# Minibinder variants against a Bacteroidota carboxypeptidase regulatory-like domain-containing protein

Target sequence: MKFTGIKLAAITFAAAGLFAFNSLRSGSIKGTVSPAEGGVRAWAESSTDTLRAPVINGSYEITDAKPGSYKVIIEAKPPYKNAAKDGITVTDGQAADAGEIKLEK

Starting binder: SDEEKEKIIIKLVIEQARFSLELLSFRDRVFERLRRRAERYRKAAESGDERKQRRLFRYLYFAEGFAKRLDRYLYRKLIIHTAIVIIKILLL

Here is the predicted structure of the unmutated complex.
């Protein structure tokens, strides 16, 4: 490989590390809470992220999620207890649906 | 010579890869500790006790902010290190 080609390959490799550290695409997590007035915020936690979004009219969308497996935690207001749901997989650039989380007292 | 410059480029690439892996490993260890602590708070709050629920969410607010600042800081360090490596290669 000619010297110029080696330089270009090396620079490309070094720059590629930036993308490996930070995702090129952002995913999201959406879902609903029942009853609609019981949820205050939705939290998402993974090995690389801790994120939140408000619950509005029983719905939420947590944006800018890196790919990974998340636990969603619903912050509820009295008389409801918080709730959690595991196994929410986010892939590059896609919205993961956590489904409905029913709050209990 | 071109051979000597090529050896320097290879060393720079290896050093860049090592630096990147060390940053990722450090980030993983910190986030694992944050996750373990969050799980302890979450389990404690399962009873529905209002005080324990407040402790859980106060911690999550802290963890979110800390994790974002740490991730930004480490990414900035990676960008700077990467730029220095690229400049060194270009000057050969």
């Amino acid at each position: 490989m000619k010297f110029t080609g080696i330089k270009l390959a090396a620079i490309t490799f070094a720059a590629a590390g930036l993308f490996a550290f930070n995702s090129l695409r952002s995913g999201s997590i959406k879902g609903t809470v029942s009853p609609a007035e019981g949820g205050v915020r939705a939290w998402a936690e993974s090995s690389t992220d801790t994120l939140r979004a408000p619950v509005i009219n029983g719905s939420y969308e947590i944006t800018d999620a890196k790919p990974g497996s998340y636990k969603v935690i619903i912050e509820a207001k009295p008389p409801y207890k918080n709730a959690a749901k595991d196994g929410i997989t986010v892939t590059d650039g896609q919205a993961a649906d956590a489904g409905e989380i029913k709050l209990e007292k | 010579s071109d051979e000597e410059k090529e050896k320097i480029i290879i060393k720079l690439v290896i050093e860049q890869a090592r630096f990147s892996l060390e940053l990722l490993s450090f980030r993983d260890r910190v986030f694992e500790r944050l996750r373990r602590r969050a799980e302890r708070y979450r389990k404690a709050a399962e009873s529905g006790d209002e005080r324990k629920q407040r402790r859980l969410f106060r911690y999550l607010y802290f963890a979110e902010g800390f994790a974002k600042r740490l991730d930004r800081y480490l990414y900035r360090k990676l960008i700077i290190h990467t730029a220095i490596v690229i400049i060194k290669i270009l000057l050969l």

Nothing here was measured: structures and outcomes alike came from computational prediction.

## Along the target's helix

The first variant made Q16H, L56F and L78F in the starting binder. Gln16 had rested on target Ala14, Leu56 had grazed Asn82, and Leu78 had lain against Leu18 and Phe21. The variant was predicted to bind more tightly and became the template, the best design so far. His16 stayed on Ala14, Phe56 reached Ile73, and Phe78 added Gly17 to its contacts. The larger rings may have covered more nonpolar surface, though no swap was tested alone.

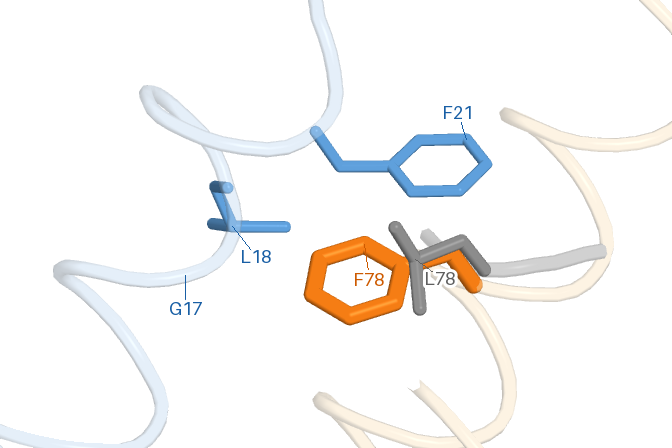
L78F beside target Gly17, Leu18 and Phe21, with the old side chain gray, the new one orange and target residues blue. Throughout, dashed lines are the polar contacts of just the one model drawn; only those that persist from model to model count as bonds in the text.

Next came I9L, F31Y and D71S. Ile9 had touched target Phe3, Ile6 and Lys7, Phe31 had touched Thr48, and Asp71 had formed salt bridges with Arg25 and Lys66. Under these swaps, predicted binding was worse. Leu9 traded Lys7 for Ala10, Tyr31 stayed on Thr48, and Ser71 found no lasting partner. The missing charge pairs were one plausible cause.

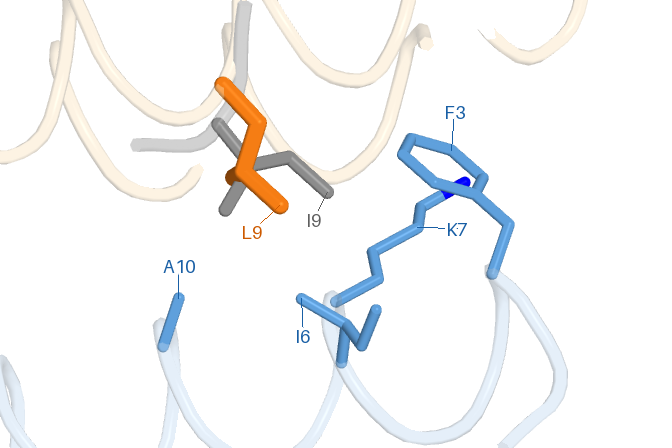
I9L with target Phe3, Ile6, Lys7 and Ala10.

K5R, L23M and L92M changed Lys5, which lay on target Phe3, Leu23, which lay on Phe21, and Leu92, which brushed Phe3 and Lys7. The modelled hold was essentially unchanged, and the template stayed. Arg5 kept Phe3, while both methionines only skimmed the target, suggesting that these conservative swaps mattered little.

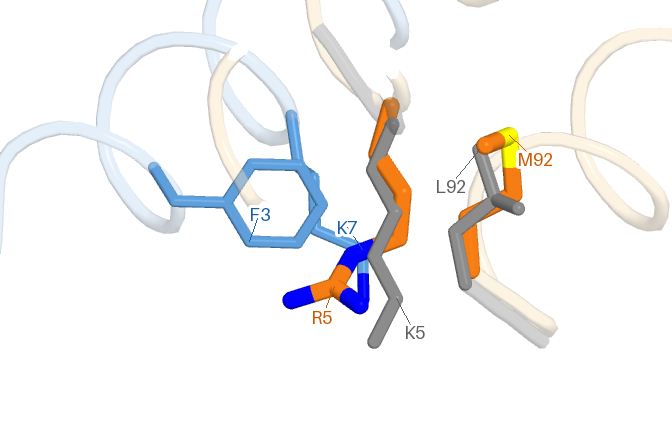
L92M and K5R near target Phe3 and Lys7.

## Around Trp43

One variant combined E6Y, I9K and L60R. Glu6 and Ile9 had both met target Phe3 and Ile6, Ile9 also met Lys7, and Leu60 sat on Trp43. It was predicted to bind far less tightly than the template. No reliable bound arrangement emerged, so its contacts could not be read. Putting charges in place of hydrophobic side chains at 9 and 60 may have been costly.

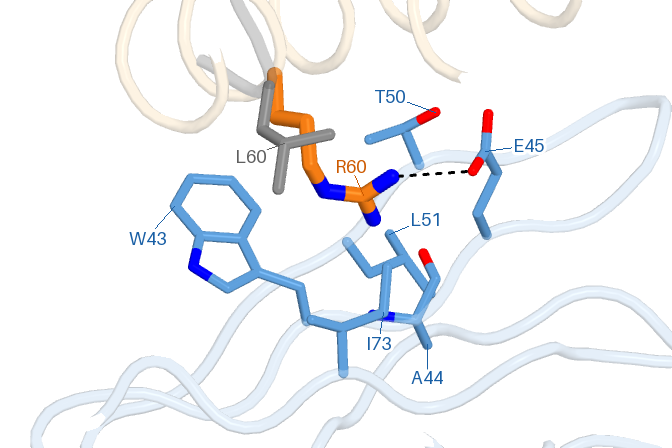
L60R among target Trp43, Ala44, Glu45, Thr50, Leu51 and Ile73.

L60A alone shortened the leucine on target Trp43. Under this swap, computed binding was much worse. Ala60 still touched Trp43, and binder Arg42 gained Ile73, so the contacts alone did not explain the drop. A methyl group probably filled the space against the indole ring too poorly.

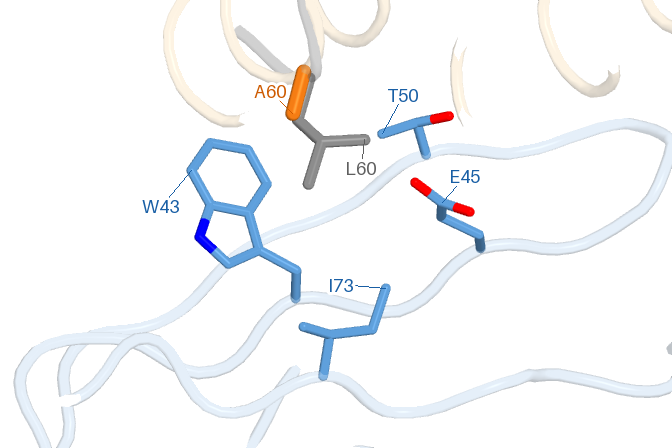
L60A with target Trp43, Glu45, Thr50 and Ile73.

## The Ser46–Asp49 loop

A67R replaced an alanine that had no stable contact with the target. With it, the predicted hold tightened, and this variant became the template. Arg67 formed a salt bridge with target Glu45, hydrogen-bonded to Thr50 and the backbone of Ser46 and Ser47, and lay along Thr48, Asp49 and Thr50. Its length and branched, hydrogen-donating tip apparently suited this polar, acidic loop, outweighing the loss of binder Asp71's bridge to Arg25.

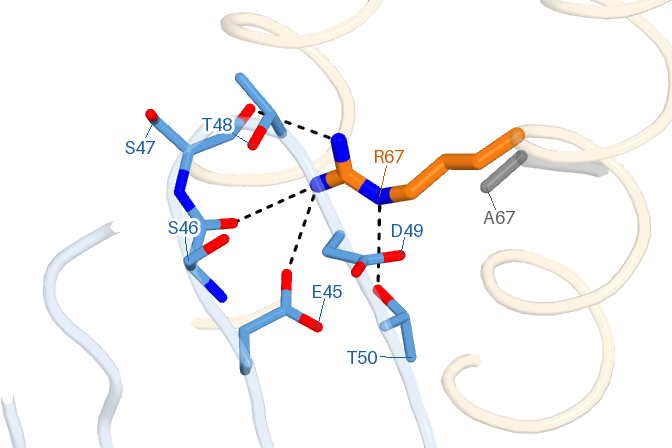
A67R against target residues Glu45 through Thr50.

F31Y and R67K then altered the ring on target Thr48 and the arginine in that loop network. The variant was expected to bind far less tightly. Tyr31 kept Thr48. Lys67 retained the Glu45 bridge and the bonds to Ser46 and Thr50, but lost the Ser47 bond and the packing against Thr50. Lysine's single amine may have been unable to span the loop as arginine did, although the tyrosine could also have contributed.

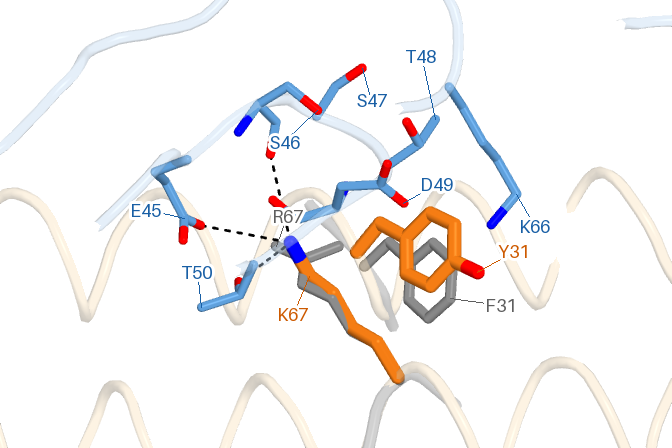
R67K and F31Y with target Glu45 through Thr50 and Lys66.

F31K changed only the phenylalanine resting on target Thr48. Under it, predicted binding was worse. Lys31 still touched Thr48 and added a hydrogen bond to its backbone, while binder Glu6 lost Phe3 and Arg42 lost its packing on Lys71. A flexible, charged chain seemed a poor substitute for the nonpolar ring.

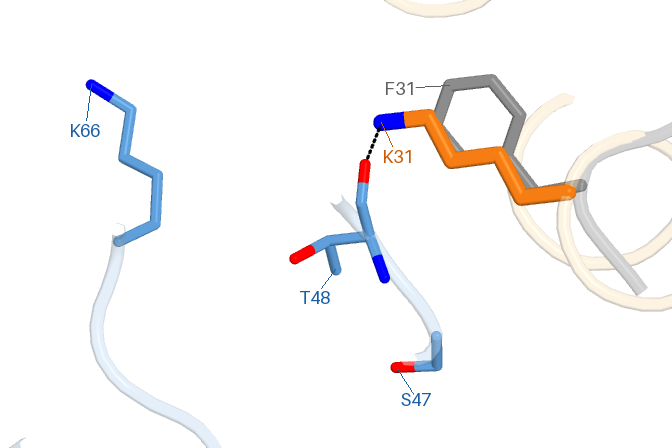
F31K near target Ser47, Thr48 and Lys66.

## The strand face and the interface edges

L60I, Y61F and A63Y were made together. Leu60 had touched target Trp43 and Thr50, Tyr61 had lain against Arg41, Trp43 and Arg52 and hydrogen-bonded to Arg41, and Ala63 had touched Thr50. The modelled hold loosened sharply, and the binder could not be placed with confidence. Altered branching at 60, the missing hydroxyl at 61 or crowding at 63 could each have been responsible.

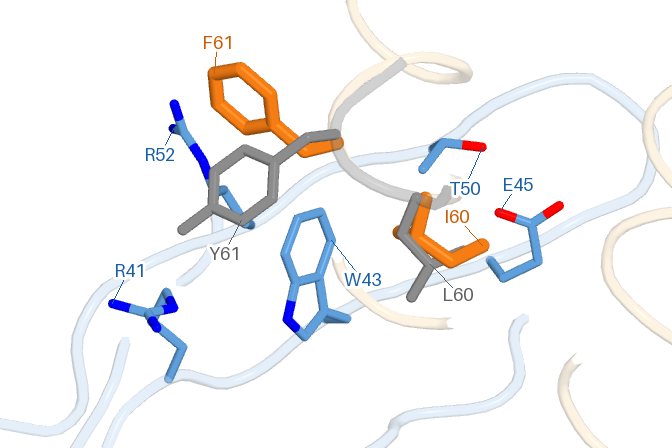
Y61F and L60I, laid onto the template's pose, with target Arg41, Trp43, Glu45, Thr50 and Arg52.

K5A trimmed the lysine lying on target Phe3. The variant was predicted to bind about as tightly as the template and was not kept. Ala5 made no lasting contact, and binder Glu6 and Ile9 also left Phe3, implying that this edge contributed little.

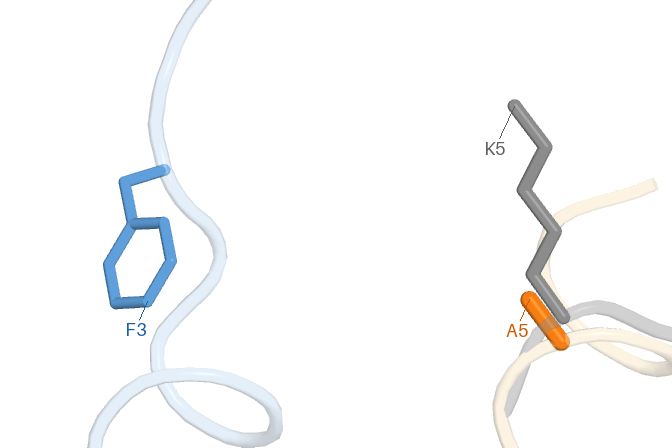
K5A beside target Phe3.

A38S and Q53S replaced an alanine that grazed target Glu45 and a glutamine hydrogen-bonded to Asn82. Under the pair, computed binding was better, and the variant became the template. Ser38 hydrogen-bonded to Glu45, and Ser53 preserved the Asn82 bond. Meanwhile binder Arg67 gave up its Glu45 bridge and Ser46 bond, and Arg35 left Ser47. Small hydroxyl side chains may have fitted these polar partners well, but their separate effects were unknown.

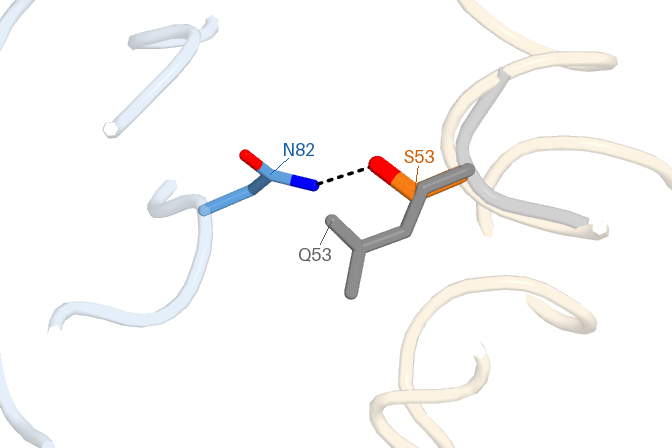
Q53S beside target Asn82.

F57H, D71W and T82I followed. Phe57 had spanned target Trp43, Ile73, Glu75 and Asn82, Asp71 had paired with Lys66, and Thr82 had touched Ala14. With these swaps, the predicted hold loosened greatly. His57 kept Glu75 and hydrogen-bonded to Asn82, but left Trp43 and Ile73. Trp71 exchanged the salt bridge for contact with Phe21, and Ile82 added Leu18. The gains on the helix apparently could not offset the lost ring packing and charge pair.

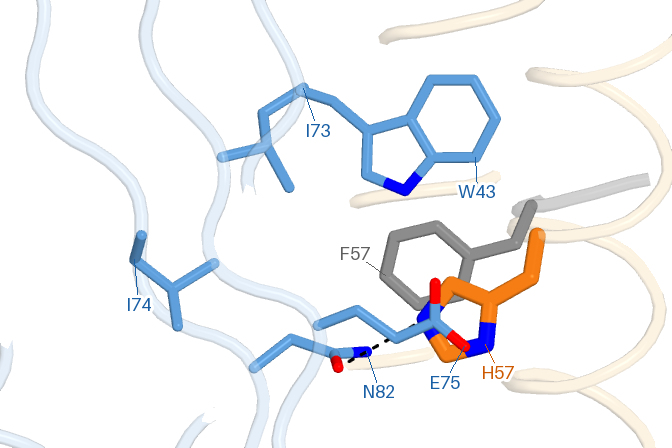
F57H with target Trp43, Ile73, Ile74, Glu75 and Asn82.

## Helix contacts and the neighboring strands

Another variant carried R27K, E39K and Y75L. Arg27 had skimmed target Ala20 and Phe21, Glu39 had skimmed Lys71, and Tyr75 had covered Leu18, Phe21 and Asn22. Its predicted affinity roughly matched that of the template, which was retained. Lys27 only brushed Ala20, Lys39 had no regular partner, and Leu75 kept just Phe21. Binder Leu74 also settled on Phe21, perhaps compensating for the smaller side chain.

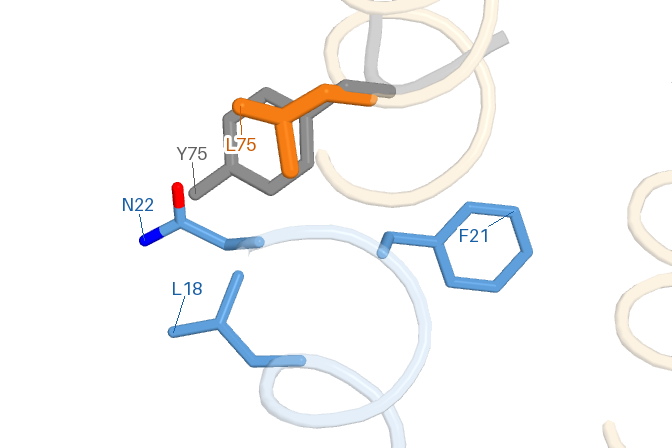
Y75L with target Leu18, Phe21 and Asn22.

V13L and F31M changed the valine on target Ala10 and Phe13 and the ring on Thr48. Under these swaps, modelled binding was worse. Leu13 lost Phe13, while Met31 stayed on Thr48. Binder Ile9, His16 and Ser38 lost Ile6, Ala14 and Glu45 respectively, although Arg27 gained bonds to Thr48 and Asp49 while nearing the like-charged Arg25. The longer leucine may have nudged the binder's first helix out of position, or the ring at 31 may have been missed.

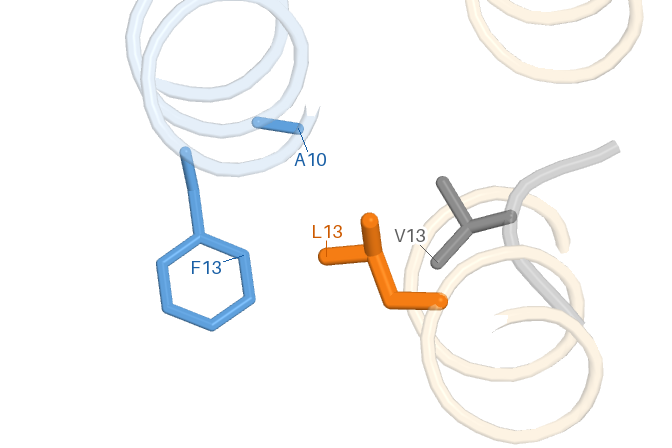
V13L with target Ala10 and Phe13.

V13M, L60P and D71M replaced the valine on target Ala10 and Phe13, the leucine on Trp43 and the aspartate paired with Lys66. The computed hold loosened drastically, leaving no trustworthy model of the complex. Proline, which disrupts helical hydrogen bonding, was a likely culprit at a position already sensitive to change, but the other swaps may have added to the loss.

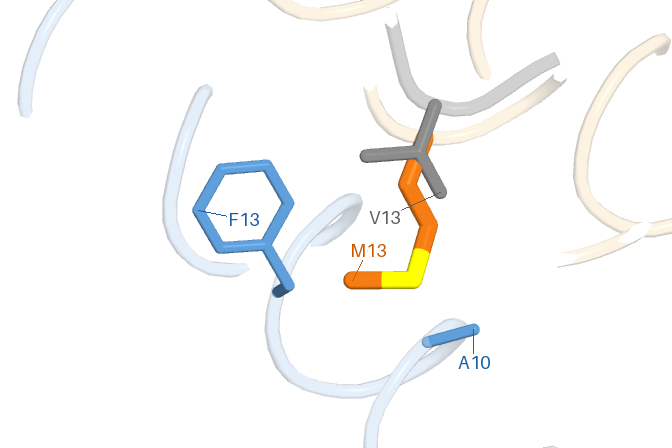
V13M with target Ala10 and Phe13.

F31Y, E39D and E64N changed Phe31 on target Thr48, Glu39 at the fringe of Lys71, and Glu64, which lay against Thr50 and Arg52 and formed a salt bridge with the latter. The variant was predicted to bind far less tightly. Tyr31 kept Thr48, and Asp39 sat near the like-charged Glu45. Asn64 touched Thr50 and bonded to its backbone but lost Arg52, and binder Tyr61 came away from Arg41 and Trp43. Losing the bridge may have unsettled this whole patch, though E64N was not tested alone.

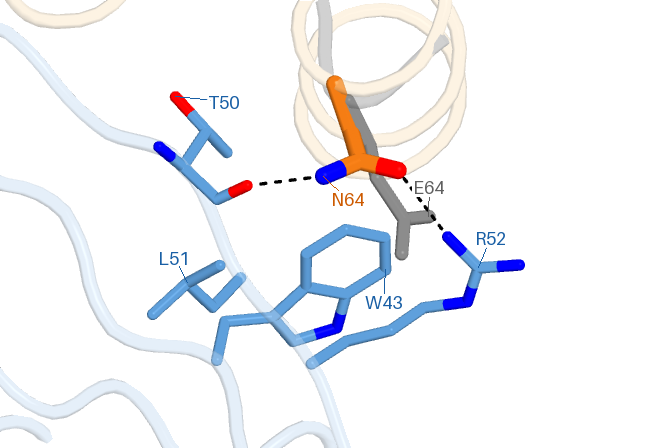
E64N with target Trp43, Thr50, Leu51 and Arg52.

## What this target wants from a binder

The best design carried Q16H, A38S, Q53S, L56F, A67R and L78F. It was predicted to bind far better than the starting binder, with a confidently modelled interface.

Final binder: SDEEKEKIIIKLVIEHARFSLELLSFRDRVFERLRRRSERYRKAAESGDERKSRRFFRYLYFAEGFRKRLDRYLYRKFIIHTAIVIIKILLL

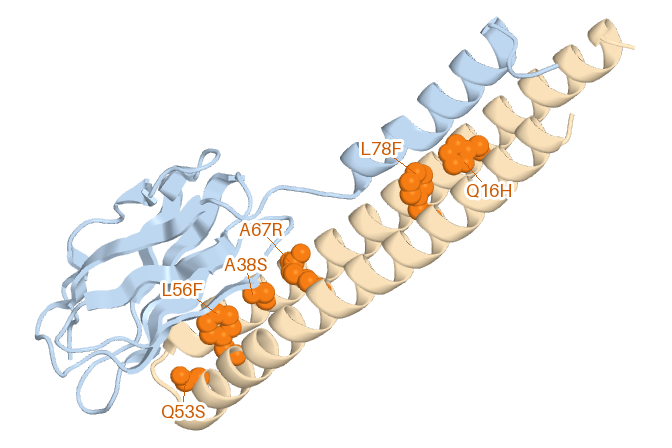
The final complex, with the target pale blue, the binder pale orange and side chains differing from the start as orange spheres.

The predictions favored a well-filled hydrophobic patch around target Trp43 and Ile73, supplied by binder Leu60, Phe56, Phe57 and Tyr61. At the neighboring loop they favored arginine at 67 and phenylalanine at 31. Single swaps supported Leu60, Arg67 and Phe31; the other preferences rested on combined swaps or contacts alone.

Around that core, the better models paired binder Glu64 with target Arg52, Asp71 with Lys66, Ser38 with Glu45 and Ser53 with Asn82. The target's helix took mostly nonpolar side chains: compact Val13 on Ala10 and Phe13, Phe78 over Gly17, Leu18 and Phe21, and Ile86, Ile89 and Leu90 around Ile11.

The predictions argued against shrinking Leu60 or putting lysine at 31. Less directly, they disfavored other replacements at 31 and 60, lysine at 67, histidine at 57, longer side chains at 13, and removing the acids at 64 and 71. Binder positions 5, 23, 27, 75 and 92 appeared to tolerate the swaps tried.